Biochemist: The target is a DsbA family protein from Rhodococcus.

Target sequence: MVLDSLDARMAPDGVAIEVGQPNAPTTVTVYEDFQCPYCARFEHVNGPELATRTAAGEINVHYILESLLDNNLGGHSSARAANAARAAVEAGGFPTYHRLLFDRQPAEGTDGFTTNFLLHVAETVPTLNSPAFTNAVRADTYQQWATASQTAYDTSHQRQVPTVLIGSVDAHPALYDRDAFSALLDHTP

Starting binder: MRFLERDGLSAEEVLEEFKRLFRKIREGRASPEEIELLGRYFFAAKFGKEPKNVSYYVQPGYSPLGFERPEKLLAEPEEELRRRLEEAARRAR

The two are predicted to dock like this:
Amino acid sequence: MVLDSLDARMAPDGVAIEVGQPNAPTTVTVYEDFQCPYCARFEHVNGPELATRTAAGEINVHYILESLLDNNLGGHSSARAANAARAAVEAGGFPTYHRLLFDRQPAEGTDGFTTNFLLHVAETVPTLNSPAFTNAVRADTYQQWATASQTAYDTSHQRQVPTVLIGSVDAHPALYDRDAFSALLDHTP
Amino acid sequence: MRFLERDGLSAEEVLEEFKRLFRKIREGRASPEEIELLGRYFFAAKFGKEPKNVSYYVQPGYSPLGFERPEKLLAEPEEELRRRLEEAARRAR
Repeated sequence: MVLDSLDARMAPDGVAIEVGQPNAPTTVTVYEDFQCPYCARFEHVNGPELATRTAAGEINVHYILESLLDNNLGGHSSARAANAARAAVEAGGFPTYHRLLFDRQPAEGTDGFTTNFLLHVAETVPTLNSPAFTNAVRADTYQQWATASQTAYDTSHQRQVPTVLIGSVDAHPALYDRDAFSALLDHTP
Repeated sequence: MRFLERDGLSAEEVLEEFKRLFRKIREGRASPEEIELLGRYFFAAKFGKEPKNVSYYVQPGYSPLGFERPEKLLAEPEEELRRRLEEAARRAR
């Protein structure tokens, strides 16, 4: 799959997860919460195109993973999923794992991103079949990163999920319209 | 019983106000404050608790199906919506 061929690393700011080439001419910034149904819909509609353009070197994608729905719904699912996704960056499987977590998103309000669920999804991603990944998910190793990511954006301005910026352009009008989103990607330097 | 401390409304009054706000939003006449209020009432009626952060719920037209969620909620029996609104008020203290 195209996702299996993509590189991922932490962006220089230490918050965003960068997928693709650091020197790509356009950065697409994607703010998401794993519990958000509209984030899952955005990924379903536009994720394949983002992956293809990333593989072609036309864009890189900065994923900023928030835990805002934990505050509203209760529980810890957004933070646990963010920690697991961050662990997947280190293990070398984030692009595929990120997509799978949205594809298999538990029903809203069930606190369904449990440790067992996160490890079960990871079973289908070979690079995540490692003690390092499993231990990081169980120990919530990246909890401080997940908290910092949410706190920094909370204190600087209100954000909605999903929010997608193509360069500096807010893609809000096109988030769920494949052709309109594709047109924004074509026309944004 | 105080439902939302700021609002001072009964569950029945919140439900009526939710319907009114939803009509305004569909007609493109809602203020930002009214959109925020709809988001709080939607969350309380759906989950039986007050939201701590309403920014996710202040954009009911954010998706192509943005009105589907309020319409689906209002299709539920009013007694269930009232029960959840009363639960939200109890949890808010």

Structural biologist: Every structure and effect discussed here is a prediction, and none rests on measured binding.

Biochemist: What do the binder swaps F43W and Y62A do?

Structural biologist: F43 rests against target N72 and L73, while Y62 hydrogen-bonds to the target's P162 backbone and contacts H172 and L175. The mutant is predicted to bind more weakly, with no reliable placement. Tryptophan may crowd its site, or alanine may give up too much contact.

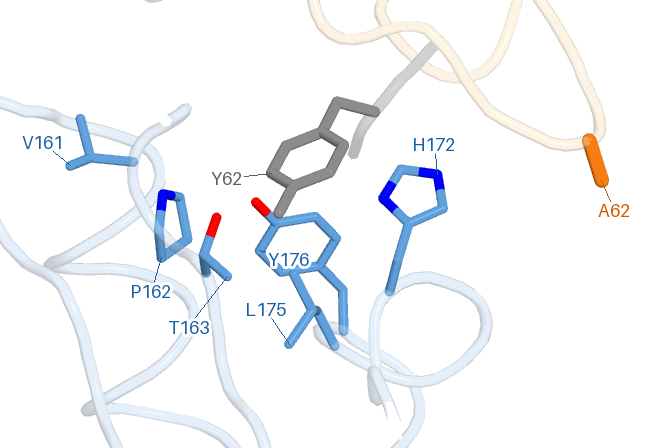
Y62A, overlaid on the earlier pose near target P162, H172 and L175, with the old side chain gray, the new orange and target residues blue. These views use one predicted model apiece and draw its polar contacts as dashes; the description keeps to bonds found in a majority of the models.

Biochemist: And F47Y with S63Y?

Structural biologist: F47 lies against target L73, E108 and G109, and S63 grazes target Y38. The predicted effect is negative. The binding mode becomes uncertain, perhaps because the added hydroxyl at 47 or ring at 63 fits poorly.

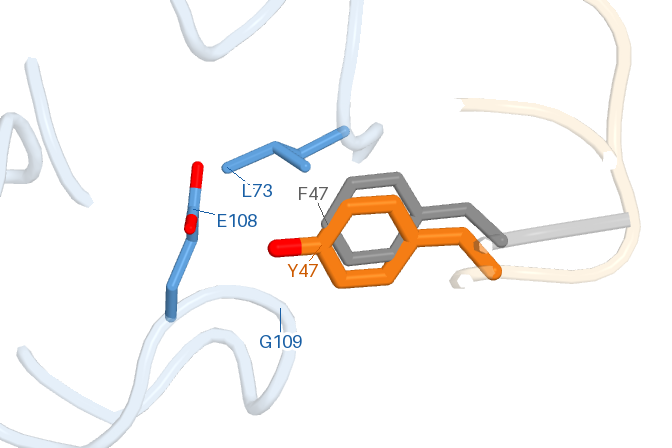
F47Y beside target L73, E108 and G109.

Biochemist: How about K46H with P51D?

Structural biologist: K46 only brushes target E108, as P51 does target N72. This pair is predicted to be harmful and leaves the docking unclear. Losing positive charge near the glutamate, or proline's stiffness in the loop, could be responsible.

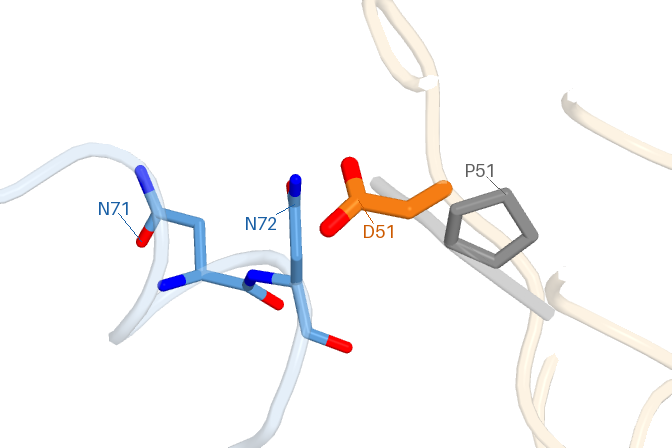
P51D near target N71 and N72.

Biochemist: What about Q59S with R69K?

Structural biologist: Q59 hydrogen-bonds to target Q160, and R69 lies against target Y38 while forming a salt bridge with E108. Predicted binding is weaker, with no dependable pose. Serine may fall short of its partner, and lysine keeps the charge but lacks arginine's flat, stackable tip.

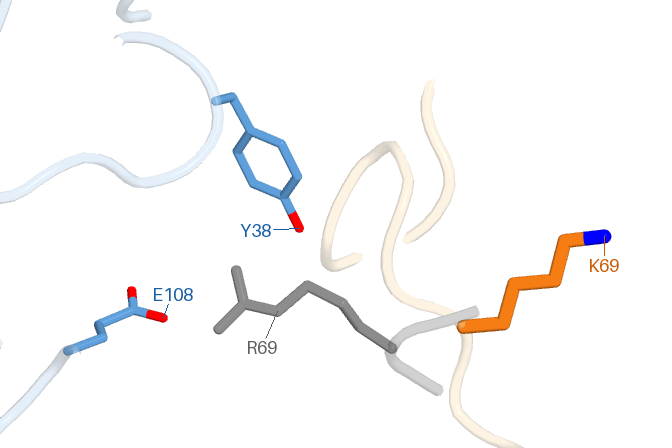
R69K with target Y38 and E108.

Biochemist: Suppose F47 and K49 both become asparagine?

Structural biologist: F47N and K49N replace the ring covering target L73 and a lysine hydrogen-bonded to that leucine's backbone. They are expected to reduce affinity. No convincing complex emerges; short polar side chains probably serve this hydrophobic spot poorly.

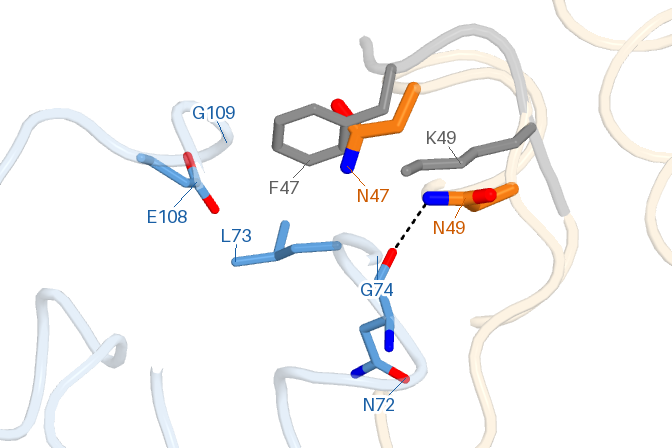
K49N and F47N around target L73, G74 and E108.

Biochemist: And K49A with Q59I?

Structural biologist: The original residues hydrogen-bond to the target's L73 backbone and Q160, respectively. The predicted effect is negative, and the pose is unresolved. Neither new side chain can hydrogen-bond, which may be why.

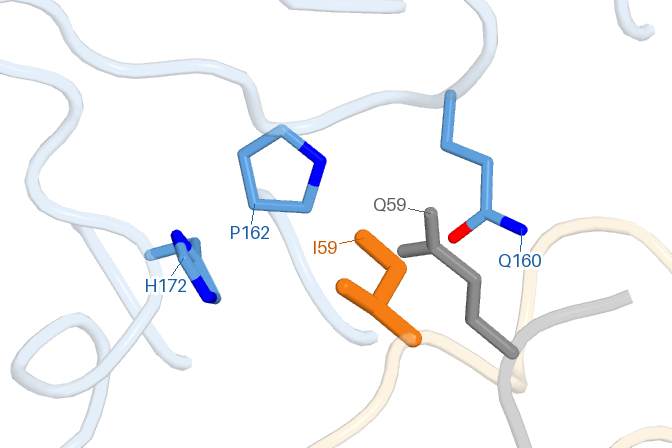
Q59I near target Q160, P162 and H172.

Biochemist: What happens with S63F and P64I?

Structural biologist: S63 skims target Y38, and P64 sits against target Y176. The mutant is predicted to bind more weakly and has no trustworthy placement. Extra bulk or the loss of proline might distort this binder loop.

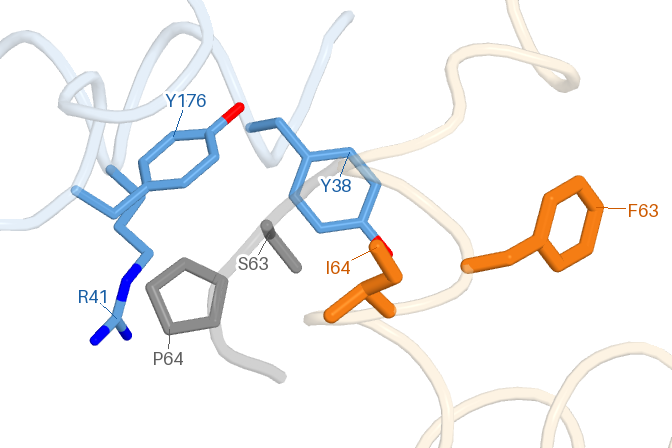
S63F and P64I, overlaid on the earlier pose near target Y38, R41 and Y176.

Biochemist: And S63F paired with K46N?

Structural biologist: The old residues lightly touch target Y38 and E108, respectively. Predicted binding is weaker, again without a clear pose. Every mutant with a ring at 63 has lost ground, suggesting limited room, though each carries another swap.

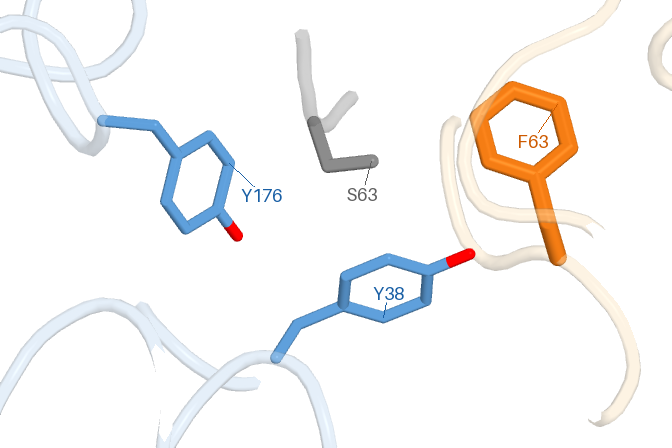
S63F, overlaid on the earlier pose near target Y38 and Y176.

Biochemist: How does Y56T with P64D fare?

Structural biologist: Y56 nestles against target C36 and L69, and P64 against target Y176. The pair is predicted to be harmless, with no gain either, so the starting binder remains the current lead. T56 only skims its surroundings, and D64 makes no lasting contact. New contacts may compensate: binder Y57 reaches target L69, and binder Q59 hydrogen-bonds to target Y176 and the V161 backbone.

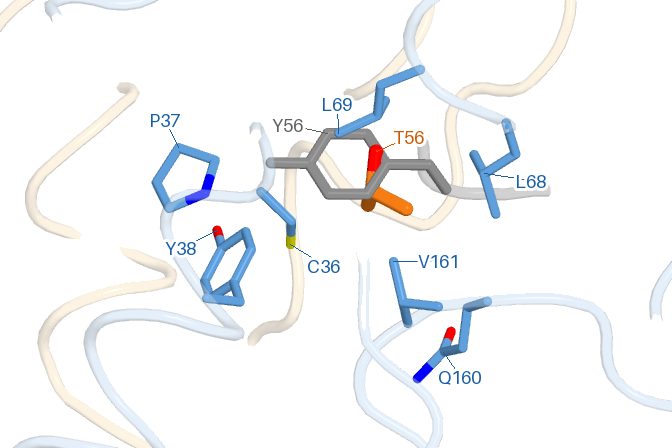
Y56T among target C36, L68, L69 and V161.

Biochemist: What about S55D with P60E?

Structural biologist: Neither original residue, both in the binder's third helix, touches the target consistently. The mutant is predicted to bind far more tightly and becomes the current lead. D55 forms a salt bridge with target R159 and a backbone hydrogen bond to Q160, while E60 leans on and hydrogen-bonds to target Y38. Binder Y56, Y57 and Q59 also gain packing against target L68, L69 and Y38, respectively. The new polar links probably seat the helix better, though the credit cannot be divided.

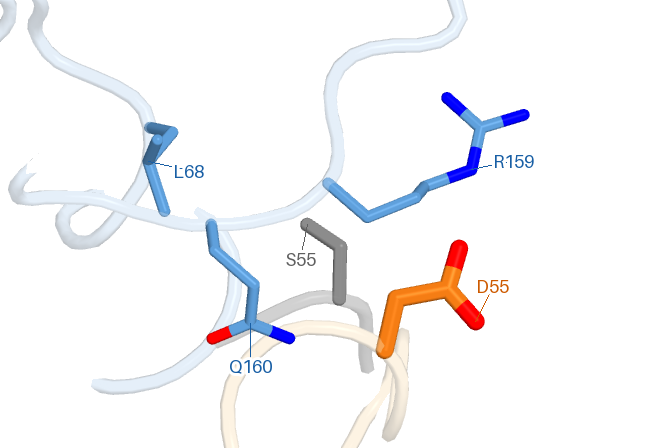
S55D with target L68, R159 and Q160.

Biochemist: Building on that, what do N53I and S63D do?

Structural biologist: N53 hydrogen-bonds through its backbone to target N72, and S63 grazes target Y38. The predicted effect is strongly negative. I53 keeps that bond and contacts target L68, and D63 hydrogen-bonds to target Y38, but binder D55 loses its hold on target R159 and Q160. That loss seems to outweigh the additions.

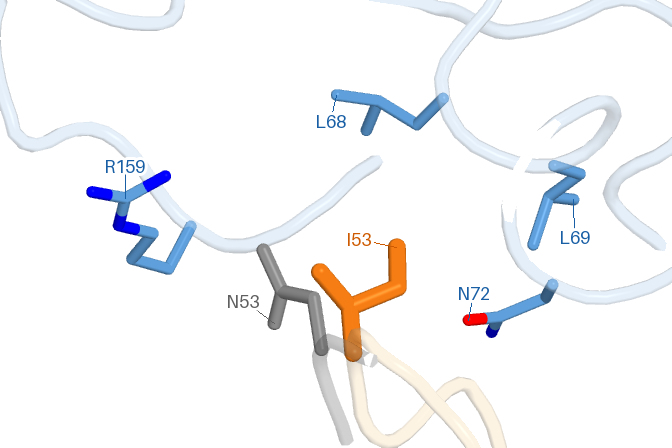
N53I near target L68, L69, N72 and R159, with the old binder overlaid on the new pose.

Biochemist: And K52S with N53R?

Structural biologist: Both old residues make backbone hydrogen bonds to target N72, and K52 also rests on target N71. These swaps are expected to reduce affinity sharply, and the placement becomes unreliable. Backbone bonds need no particular side chain, so altered loop shape or lost lysine packing may be the cause.

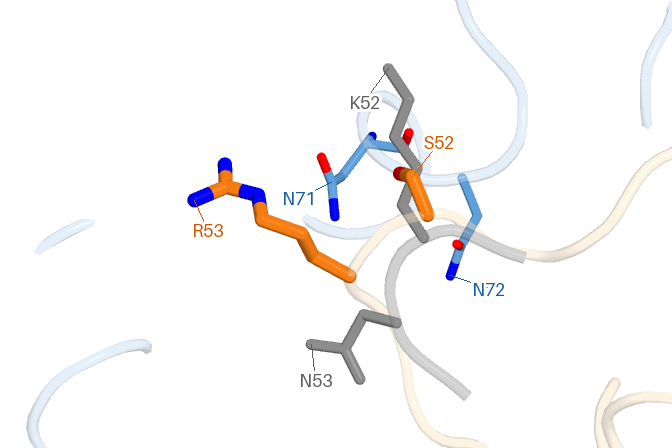
K52S and N53R, overlaid on the earlier pose beside target N71 and N72.

Biochemist: What comes of K46R with Y62S?

Structural biologist: In the current lead, K46 just brushes target E108, and Y62 now only grazes target Q160. The pair is predicted to be very helpful, and this mutant becomes the current lead. R46 hydrogen-bonds to the target's E108 backbone, S62 has no persistent contact, and binder P64 leaves target Y176. Arginine's reach may supply the gain, but shedding an underused ring could contribute.

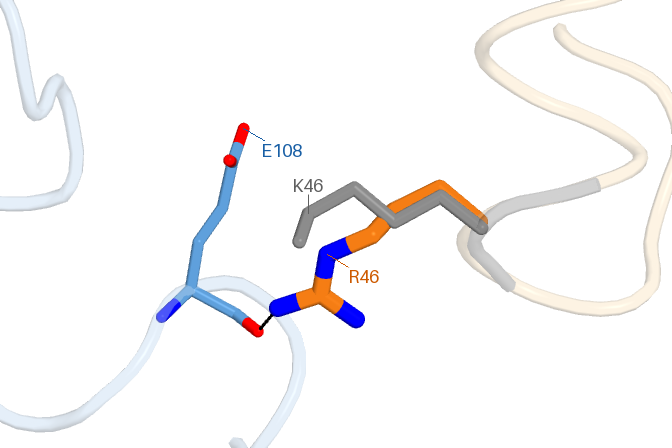
K46R beside target E108.

Biochemist: How about Y56S with E68D?

Structural biologist: Y56 now fits against target C36, L68, L69 and V161, and E68 forms a salt bridge with target R41. Predicted binding is much weaker, with no credible pose. Serine probably leaves the hydrophobic patch uncovered, and the shorter acid may miss the arginine.

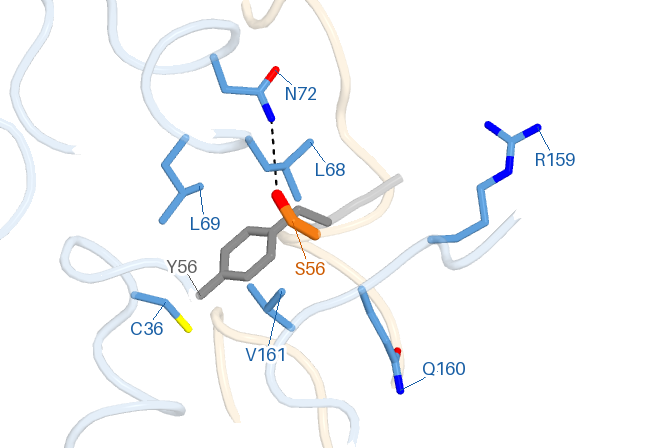
Y56S among target C36, L68, L69 and V161.

Biochemist: And Y56H with L65F?

Structural biologist: Y56 covers that same patch, while L65 touches target Y38, R41 and Y176. The mutant is predicted to bind far more weakly. F65 keeps the leucine's partners, but H56 loses target C36. Binder Q59 drops its hydrogen bond to target Q160, and binder P64 trades target Y38 for Y176. The smaller, more polar ring at 56 may seat the helix less well.

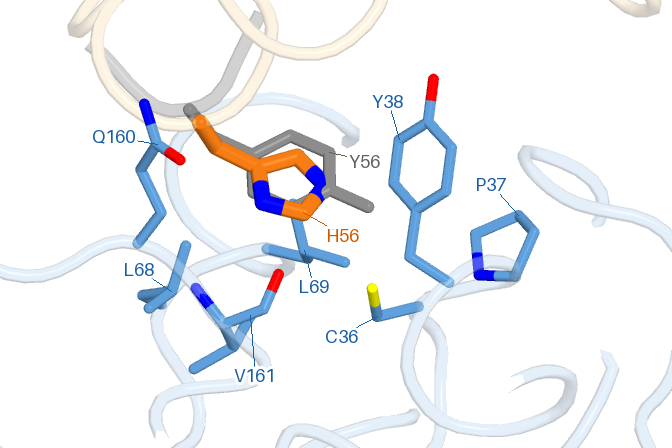
Y56H near target C36, Y38, L68, L69 and V161.

Biochemist: What if Y56H comes with S63D?

Structural biologist: Y56 sits on the hydrophobic patch, and S63 now has no regular target partner. The combination is predicted to be very harmful. H56 keeps target L69 and V161 but loses C36 and L68, D63 finds no partner, and binder P64 slips off target Y38. Tyrosine seems to matter in this lead, although its swaps are always paired, and Y56T with P64D is tolerated in the starting binder, where Y56 covers less.

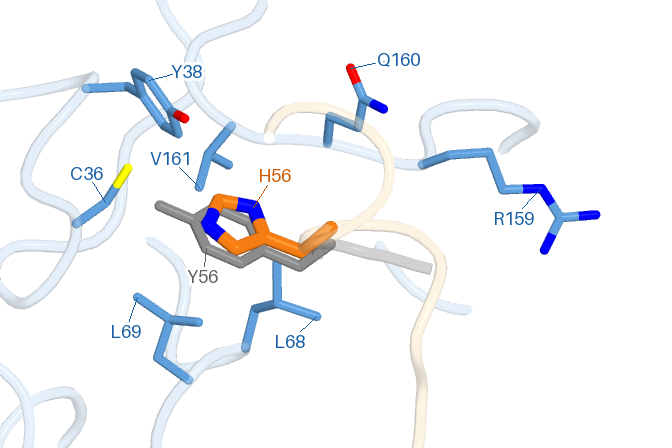
Y56H with target C36, L68, L69, Q160 and V161.

Biochemist: Which design comes out best overall?

Structural biologist: The one carrying K46R, S55D, P60E and Y62S. It has a confidently modelled interface and is predicted to bind far more tightly than the starting binder.

Final binder: MRFLERDGLSAEEVLEEFKRLFRKIREGRASPEEIELLGRYFFAARFGKEPKNVDYYVQEGSSPLGFERPEKLLAEPEEELRRRLEEAARRAR

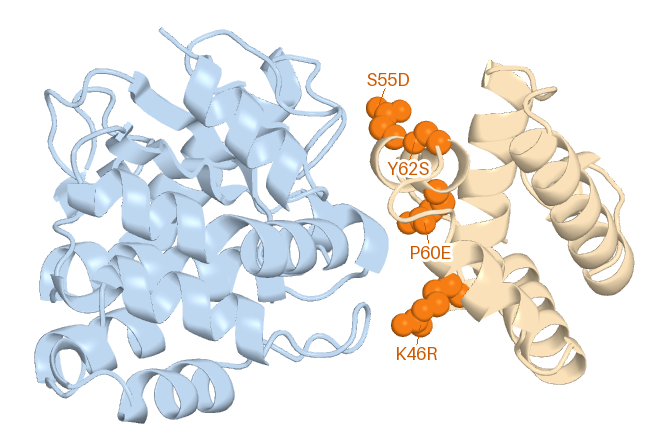
The final complex, with the target pale blue, the binder pale orange and side chains differing from the start as orange spheres.

Biochemist: So what does this target want from a binder?

Structural biologist: The predictions favor aromatic cover for its hydrophobic patches: binder F43 and F47 over target L73, and binder Y56 and Y57 around target L69. Target Y38 is a hub, met by binder Q59, E60, P64, L65 and R69. Long polar side chains suit the surroundings, with binder R46 and R69 at target E108, binder E68 at target R41, and binder Q59 at target Q160. Aspartate at 55 and serine at 62 belong to favored pairs, although the final model shows D55 holding target Q160 through its backbone rather than bridging to R159.

With the caution that every swap comes paired, the predictions argue against shrinking Y56 in the final design, putting rings or aspartate at 63, shortening the polar side chains that reach the target, and disturbing the binder's loop from K49 to N53, which grips target N71, N72 and L73.